The target is inosine-5'-monophosphate dehydrogenase, or a portion of it, and the starting design is a 70-residue, three-helix minibinder.

Target sequence: MLVSEVLDLKGRRVVTIDPEATVEQAAARLVQNDVGSLPVVDAEGKLVGVLSERDVLRLAHHRGEGFGRLLVSDVMTCNPSTCRVDDSVDEVMGLMSERRIAKVPVLEAGSLVGVISVGDVVKLMYDKVSSENRHLMSYIHGDL

Starting design: SSEKENIIRFFALYLMRQNPNMSKEEAIEKAKKMYEAFYGEFYDEVEELLEKRGLPEDSPIYKLAKMALQ

Here is the predicted structure of the unmutated complex.
């Protein structure tokens, strides 16, 4: 399965935020656009980070009042690892596991075209992968 | 929960496909570690946030938390 296929199933809408926005503004943008993550793009169009709903909610849970006034640049994942539309999902899952990252911006010919996450893979691919590998799923099921 | 178990099964299946010689026991152990690395206690923390902070229902954080639990 290719990254492009995951993007086609989840939608290719790209919603970004600038690094000088506040975390409260980031939270509003995530909700307003029904997206789980925001690539952070500077005034020159350069991808400089990524911020997710998970990042925001963990800040809210752990920091308390005033966290919403922090800047996106203060809390974002800087210089994120990226992948390409023609990469396999297996390669991207390997990257996410190896580097302990949950969100990977997707590039096509150097241009930002989306974001892929562990959650996207699990949600969109679970039934497909488990049906293709029923014997392994049965073998694993009983030991959890 | 069955969702946690399904995610762990998915991770174990992924690992065994990538590593044909990996035992089931090793794949499950590593899959549980992958689950902890990606999910940890996140869903419990979100539920606590909603229960304990008295967030206004029209606030971006409240709406985001509800969206994350869906």
């Amino acid at each position: 399965m290719l990254v492009s296929e995951v993007l086609d199933l989840k939608g290719r809408r790209v919603v970004t935020i600038d690094p000088e926005a506040t975390v409260e503004q980031a939270a509003a943008r995530l909700v307003q656009n029904d997206v789980g993550s925001l690539p952070v793009v500077d005034a020159e169009g350069k991808l400089v980070g990524v911020l997710s709903e998970r990042d925001v909610l963990r800040l809210a849970h752990h920091r308390g009042e005033g966290f919403g006034r922090l800047l996106v640049s203060d809390v974002m994942t800087c210089n994120p690892s990226t992948c390409r539309v023609d990469d396999s999902v297996d390669e991207v899952m390997g990257l996410m596991s190896e580097r302990r990252i949950a969100k990977v911006p997707v590039l096509e010919a150097g241009s930002l075209v989306g974001v892929i996450s562990v959650g996207d893979v699990v949600k969109l691919m679970y039934d497909k992968v488990s049906s293709e590998n029923r014997h392994l799923m049965s073998y694993i099921h009983g030991d959890l | 929960s069955s969702e946690k178990e399904n995610i762990i099964r998915f991770f174990a299946l992924y690992l065994m496909r990538q590593n044909p010689n990996m035992s089931k026991e090793e794949a499950i152990e590593k899959a549980k570690k992958m689950y902890e690395a990606f999910y940890g206690e996140f869903y419990d923390e979100v539920e606590e946030l909603l229960e304990k902070r008295g967030l206004p229902e029209d606030s971006p954080i409240y709406k985001l938390a509800k969206m994350a639990l869906q």

The binder's first helix lies along a largely hydrophobic stretch of the target that includes M93, V118, V122, L136 and I140. Its second helix reaches target R54, L57, R58 and H61, and its third sits against target A27, L30 and V31. All structures and binding effects described here are computed, and none has been measured.

Each round alters the running best, initially the starting design, and is compared with it. Substitutions always refer to the binder.

Round 1. What does F38L/V46A do? Binder F38 rests against target M96, I101, A102 and V118, and V46 against target L57.

Prediction: The pair is damaging and is dropped. L38 reaches target R100 and I101 but loses the other three hydrophobic partners, while A46 only grazes L57. Both side chains shrink, probably leaving the interface less well filled.

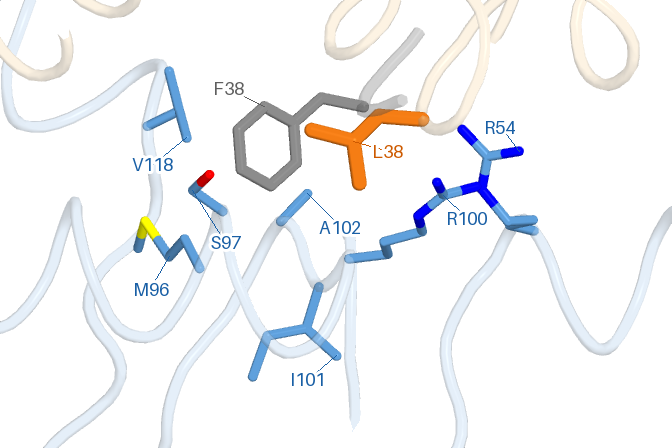
F38L near target M96, R100, I101 and V118, with the old side chain gray, the new one orange and target residues blue. Here and below, any dashes link polar atoms that lie close in one sampled model; the discussion ignores those that don't recur across predictions.

Round 2. How does I8V/F42E fare? Binder I8 brushes target L144, and F42 lies against target R54, L57 and R58.

Prediction: These substitutions are damaging and are discarded. V8 changes little. E42 forms a salt bridge with target R54, but the ring's packing goes, as does binder E45's salt bridge to target R58. The new charge pair seems a poor replacement for a broad nonpolar surface.

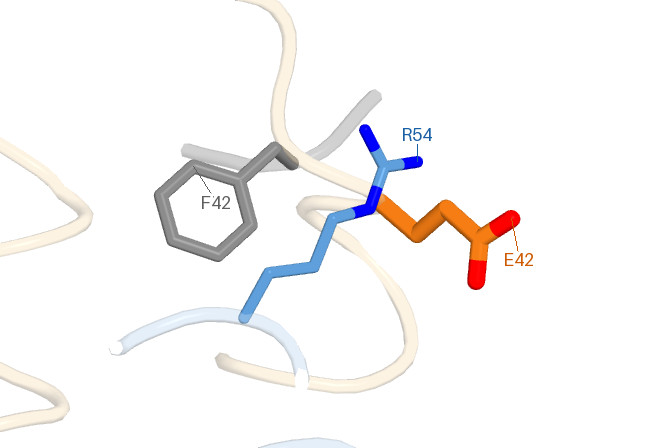
F42E beside target R54, with the old binder laid onto the new pose.

Round 3. What follows from F42L/L64N? Binder F42 covers target R54, L57 and R58, while L64 nestles among target A27, L30, V31, E53, V56 and L57.

Prediction: The damage is severe, and the variant is dropped. It cannot be placed reliably, so its contacts are unknown. A polar amide in L64's mostly hydrophobic pocket is a plausible cause, as is losing the ring at 42.

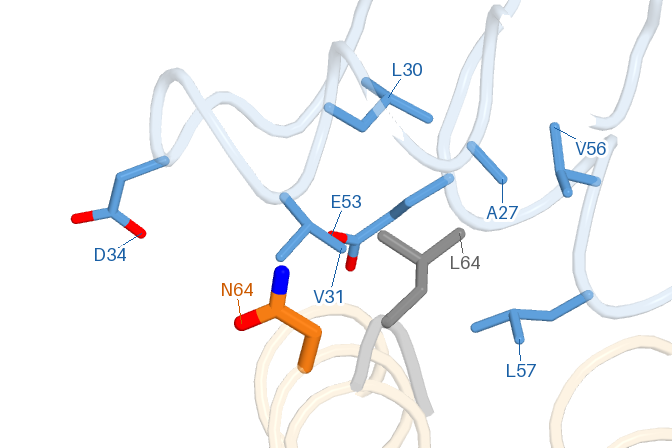
L64N among target L30, V31, V56 and L57, with the variant laid onto the earlier design's pose.

Round 4. What about I7V/L13M? Binder I7 skims target V122, and L13 contacts target V129, N133, L136 and M137.

Prediction: Both are tolerated, without a gain, so the running best stays. V7 has no consistent partner, and M13 keeps all of leucine's partners except N133. One flexible hydrophobic side chain apparently stands in for another.

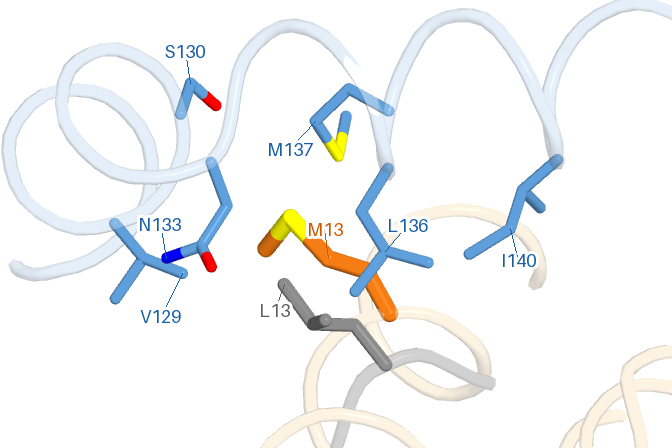
L13M near target V129, N133, L136 and M137.

Round 5. How does K24R/L64Y compare? Binder K24 contacts target Y139 and I140 and pairs with D143. Binder L64 occupies the pocket around target L30 and V56.

Prediction: This combination is highly damaging and is set aside. No dependable binding arrangement emerges. Arginine preserves the charge at 24, so suspicion falls on tyrosine being too bulky for the pocket, though neither substitution is tested alone.

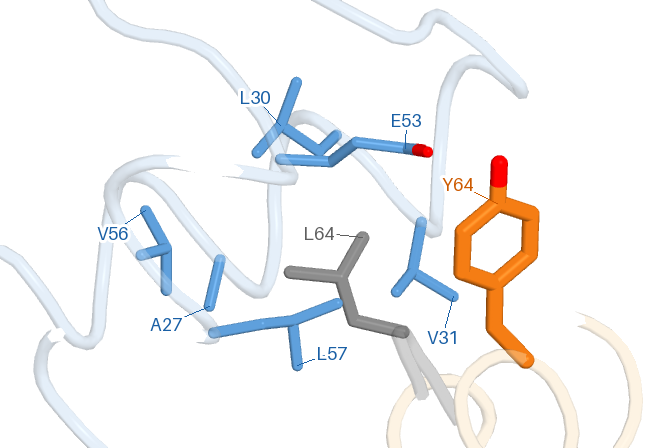
L64Y among target L30, V31, V56 and L57, with the variant laid onto the earlier design's pose.

Round 6. What comes of R9L/F38Y? Binder R9 touches target M137 and L144 and hydrogen-bonds to H141. Binder F38 rests on the target's M96, I101, A102 and V118.

Prediction: The pair is advantageous and becomes the running best. The binder shifts, setting L9 against target V122, L136, M137 and I140, while binder E5 takes over the hydrogen bond to H141. Y38 leaves its old partners to contact and hydrogen-bond with target R100. Leucine plausibly suits its nonpolar surroundings better than arginine, but either substitution could be responsible.

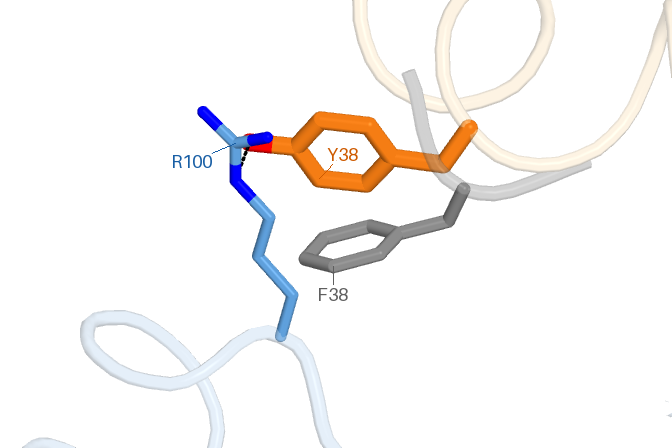
F38Y beside target R100, with the old binder laid onto the new pose.

Round 7. What does Y38F/M67R do? Binder Y38 hydrogen-bonds to target R100, and M67 touches target V31.

Prediction: The exchange is tolerated but not kept. F38 still touches R100 but loses its hydrogen bonds. R67 forms salt bridges with target D34 and E53 and hydrogen-bonds to the backbone of L30 and V35. Gain and loss may cancel, or both may matter little.

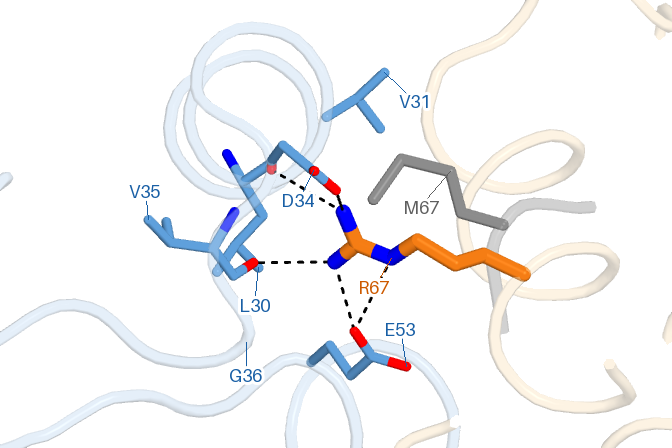
M67R near target L30, D34, V35 and E53.

Round 8. How does K32H/V46W fare? Binder K32 now forms a salt bridge with target D143, and V46 touches target L57.

Prediction: The result is strongly damaging, and the running best stands. H32 loses the salt bridge. W46 still touches target L57, but binder F42 no longer does, suggesting that the large indole crowds its neighbour.

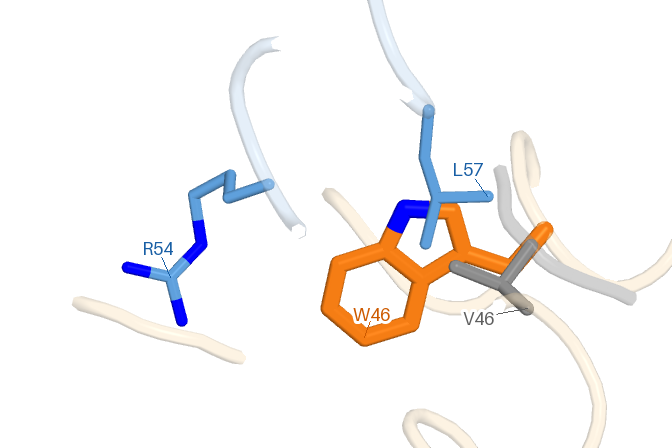
V46W beside target R54 and L57.

Round 9. What about K32N/K52R? Binder K32 pairs with target D143, whereas K52 has no regular partner.

Prediction: These are tolerated, with nothing gained or carried forward. Neither new residue holds a contact with the target. The salt bridge therefore looks dispensable, which points to tryptophan as the likelier problem in round 8.

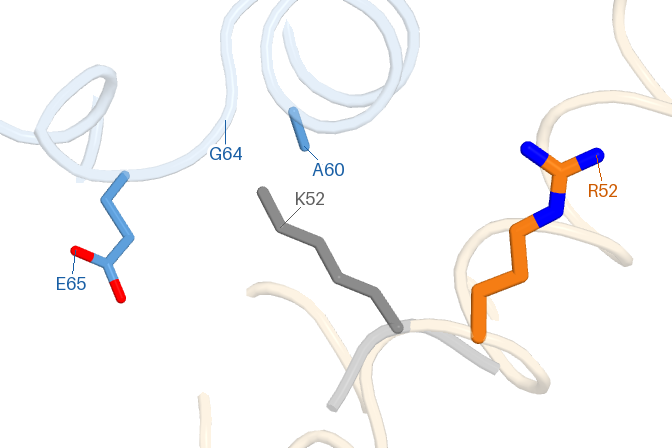
K52R near target A60, G64 and E65.

Round 10. What follows from F42Y/E45P? Binder F42 lies on target R54, L57 and R58, while E45 pairs with R58 and touches H61.

Prediction: The pair is very damaging and is discarded. The binder's placement becomes uncertain. Proline removes the charge and a backbone hydrogen-bond donor within the second helix, probably distorting it, though the added hydroxyl at 42 may contribute.

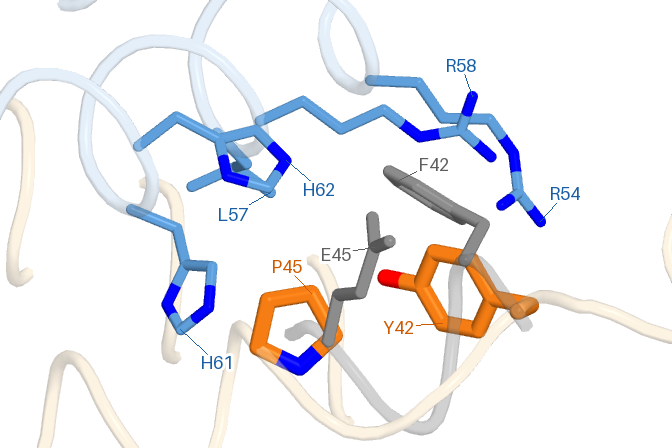
F42Y/E45P near target R54, L57, R58 and H61.

Round 11. How does I7K/M67D compare? Binder I7 lightly touches target V118, and M67 rests on target V31.

Prediction: Both charges are tolerated, and the running best is unchanged. K7 stays at the margin of V118, while D67 makes no lasting contact. Neither original side chain seems to contribute much.

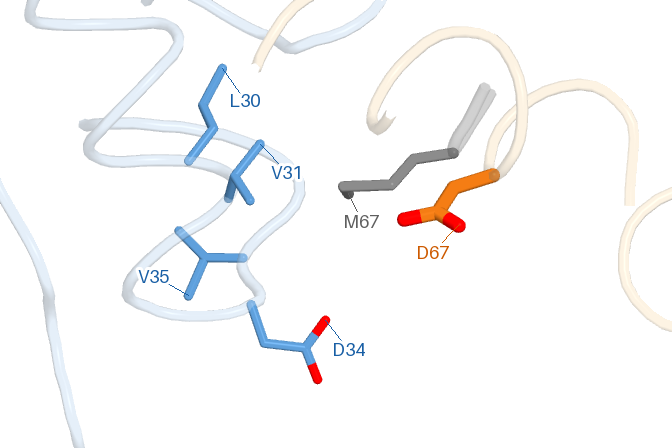
M67D near target L30, V31, D34 and V35.

Round 12. What comes of F11Y/Y14H? Since the binder shifted, F11 has had no stable partner. Binder Y14 lies against target M93, G94 and S97.

Prediction: This pair is advantageous and is carried forward. Y11 also lacks a stable partner, and H14 keeps target M93 and S97 while losing G94. The contacts do not explain the improvement.

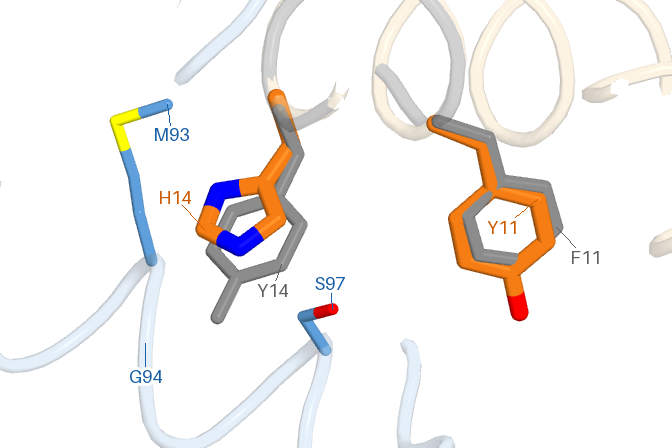
F11Y/Y14H near target M93, G94 and S97.

Round 13. What does Y38R/F42M do? Binder Y38 hydrogen-bonds to target R54 and R100, and F42 spans target R54, L57 and R58.

Prediction: The substitutions are damaging and are dropped. R38 reaches the backbone of target R100 but brings positive charge close to R54, and M42 retains only R54. Repulsion and thinner packing are both likely costs.

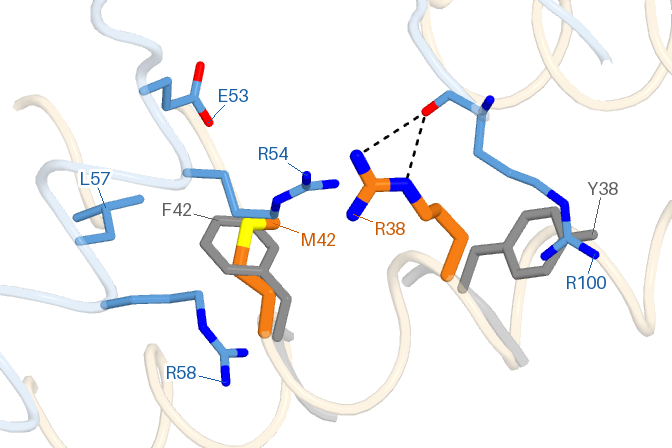
Y38R/F42M near target R54, L57, R58 and R100.

Round 14. How does H14Y/R53G fare? Binder H14 touches target M93 and S97, and R53 hydrogen-bonds to the backbone of target A60 and H61.

Prediction: The changes are tolerated but not adopted. Y14 regains target G94, and G53 gives up the arginine's contacts. Unless the two effects offset each other, neither those hydrogen bonds nor histidine at 14 appears essential.

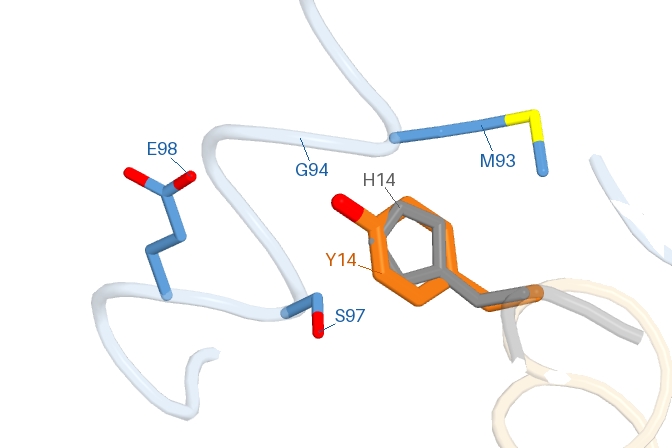
H14Y near target M93, G94, S97 and E98.

Round 15. What about E3S/P60Q? Binder E3 grazes target A102 and K103, and P60 sits on target A27 and A28.

Prediction: This variant is tolerated, leaving the running best in place. S3 has no persistent contact, and Q60 touches the same two alanines. Their small side chains probably leave room for varied partners.

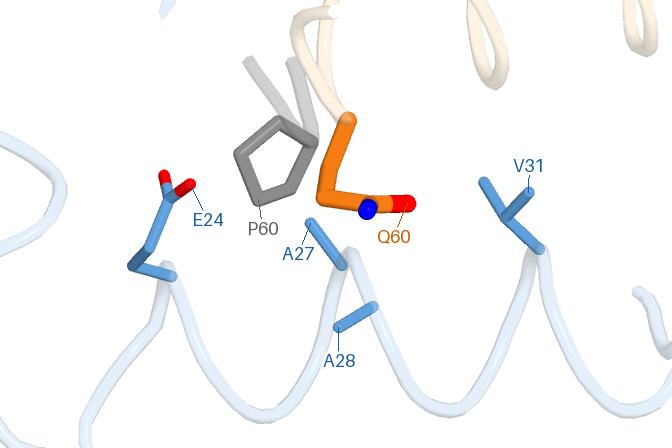
P60Q near target A27, A28 and V31.

Round 16. What follows from F10L/M67R? Binder F10 now sits among target M93, M96, S97, V118 and V121, and M67 touches target V31.

Prediction: Together they are advantageous, giving a new running best. L10 keeps the ring's partners, while binder N6, I7 and Y11 gain contacts with target V122, V118 and S97, respectively. R67 again pairs with target D34 and E53 and bonds to the L30 and V35 backbone. Leucine may let the first helix settle closer, and arginine complements the acidic patch, but their contributions cannot be separated.

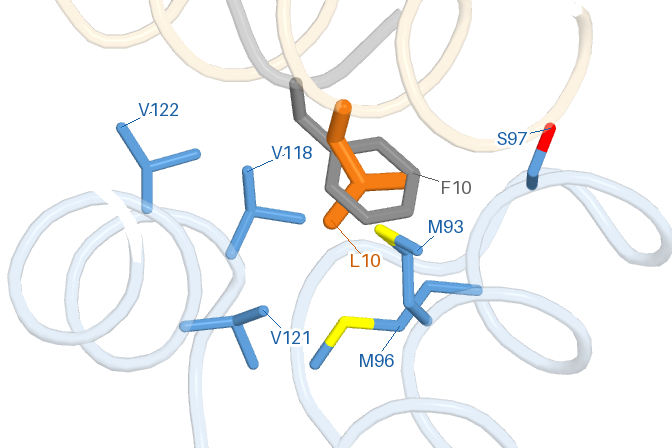
F10L among target M93, M96, S97, V118 and V121.

Round 17. How does S2K/P60M compare? Binder S2 has no settled contact, and P60 rests on target A27 and A28.

Prediction: The pair is tolerated and is not retained. K2 finds no partner, and M60 extends to target V31 without evident benefit, again suggesting a permissive edge of the interface.

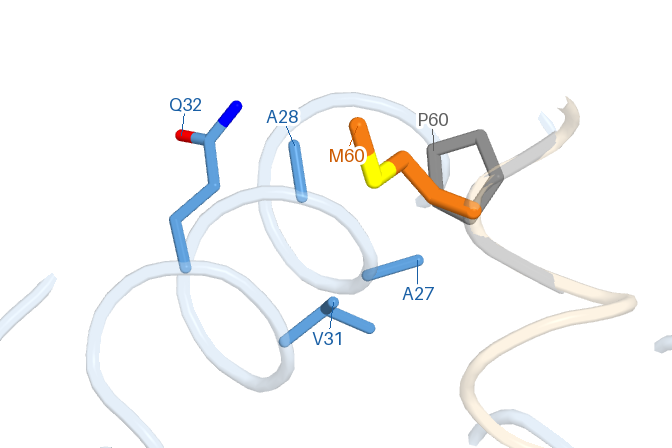
P60M near target A27, A28 and V31.

Round 18. What comes of H14Y/A68I? Binder H14 now touches target G94 and S97 and hydrogen-bonds to E98. Binder A68 just reaches target E53 and L57.

Prediction: Both are tolerated, and the running best remains. Y14 preserves the hydrogen bond. I68 contacts target E53 and L57 more fully, but binder L64 loses E53, so packing may be redistributed more than increased.

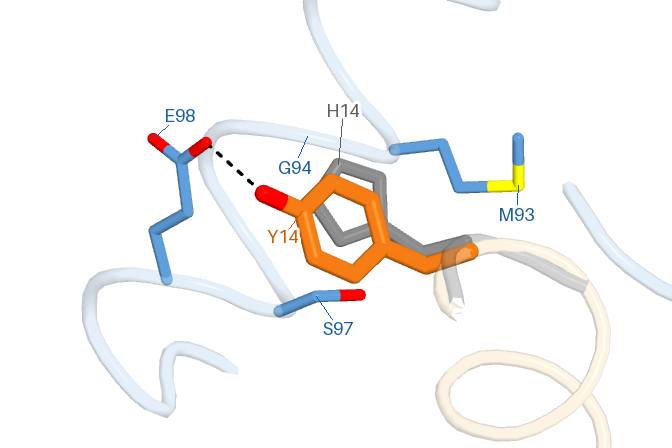
H14Y near target G94, S97 and E98.

The best design overall comes from round 16. It carries R9L/F10L/F11Y/Y14H/F38Y/M67R and is predicted to be strongly advantageous over the start, with a confidently modelled interface.

Final design: SSEKENIILLYALHLMRQNPNMSKEEAIEKAKKMYEAYYGEFYDEVEELLEKRGLPEDSPIYKLAKRALQ

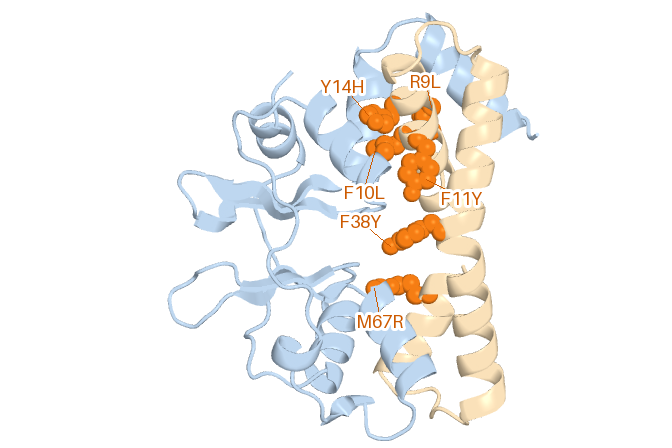
The final complex, with the target pale blue, the binder pale orange and side chains that differ from the start as orange spheres.

What does this target want from a binder? Because substitutions come in pairs, preferences at single positions are inferences. On the first helix, the predictions favor leucines at 9 and 10, facing the target's hydrophobic surfaces around L136 and M96. Histidine or tyrosine at 14 can reach target E98.

On the second helix, they favor an aromatic ring at 38 beside target R100, phenylalanine at 42 and valine at 46 over target L57, and glutamate at 45 opposite target R58. On the third, they favor leucine at 64 in the pocket by target L30 and V31, and arginine at 67 beside target D34 and E53, although position 67 also accepts other residues. Binder positions 2, 3, 7, 32, 52, 53 and 60 look permissive.

The predictions argue against proline within the second helix, positive charge at 38 near target R54, and much smaller or larger side chains at 46. Every variant replacing binder F42 or L64 is predicted to be damaging, even one that gains a salt bridge, so these apparent hydrophobic anchors are the first to preserve.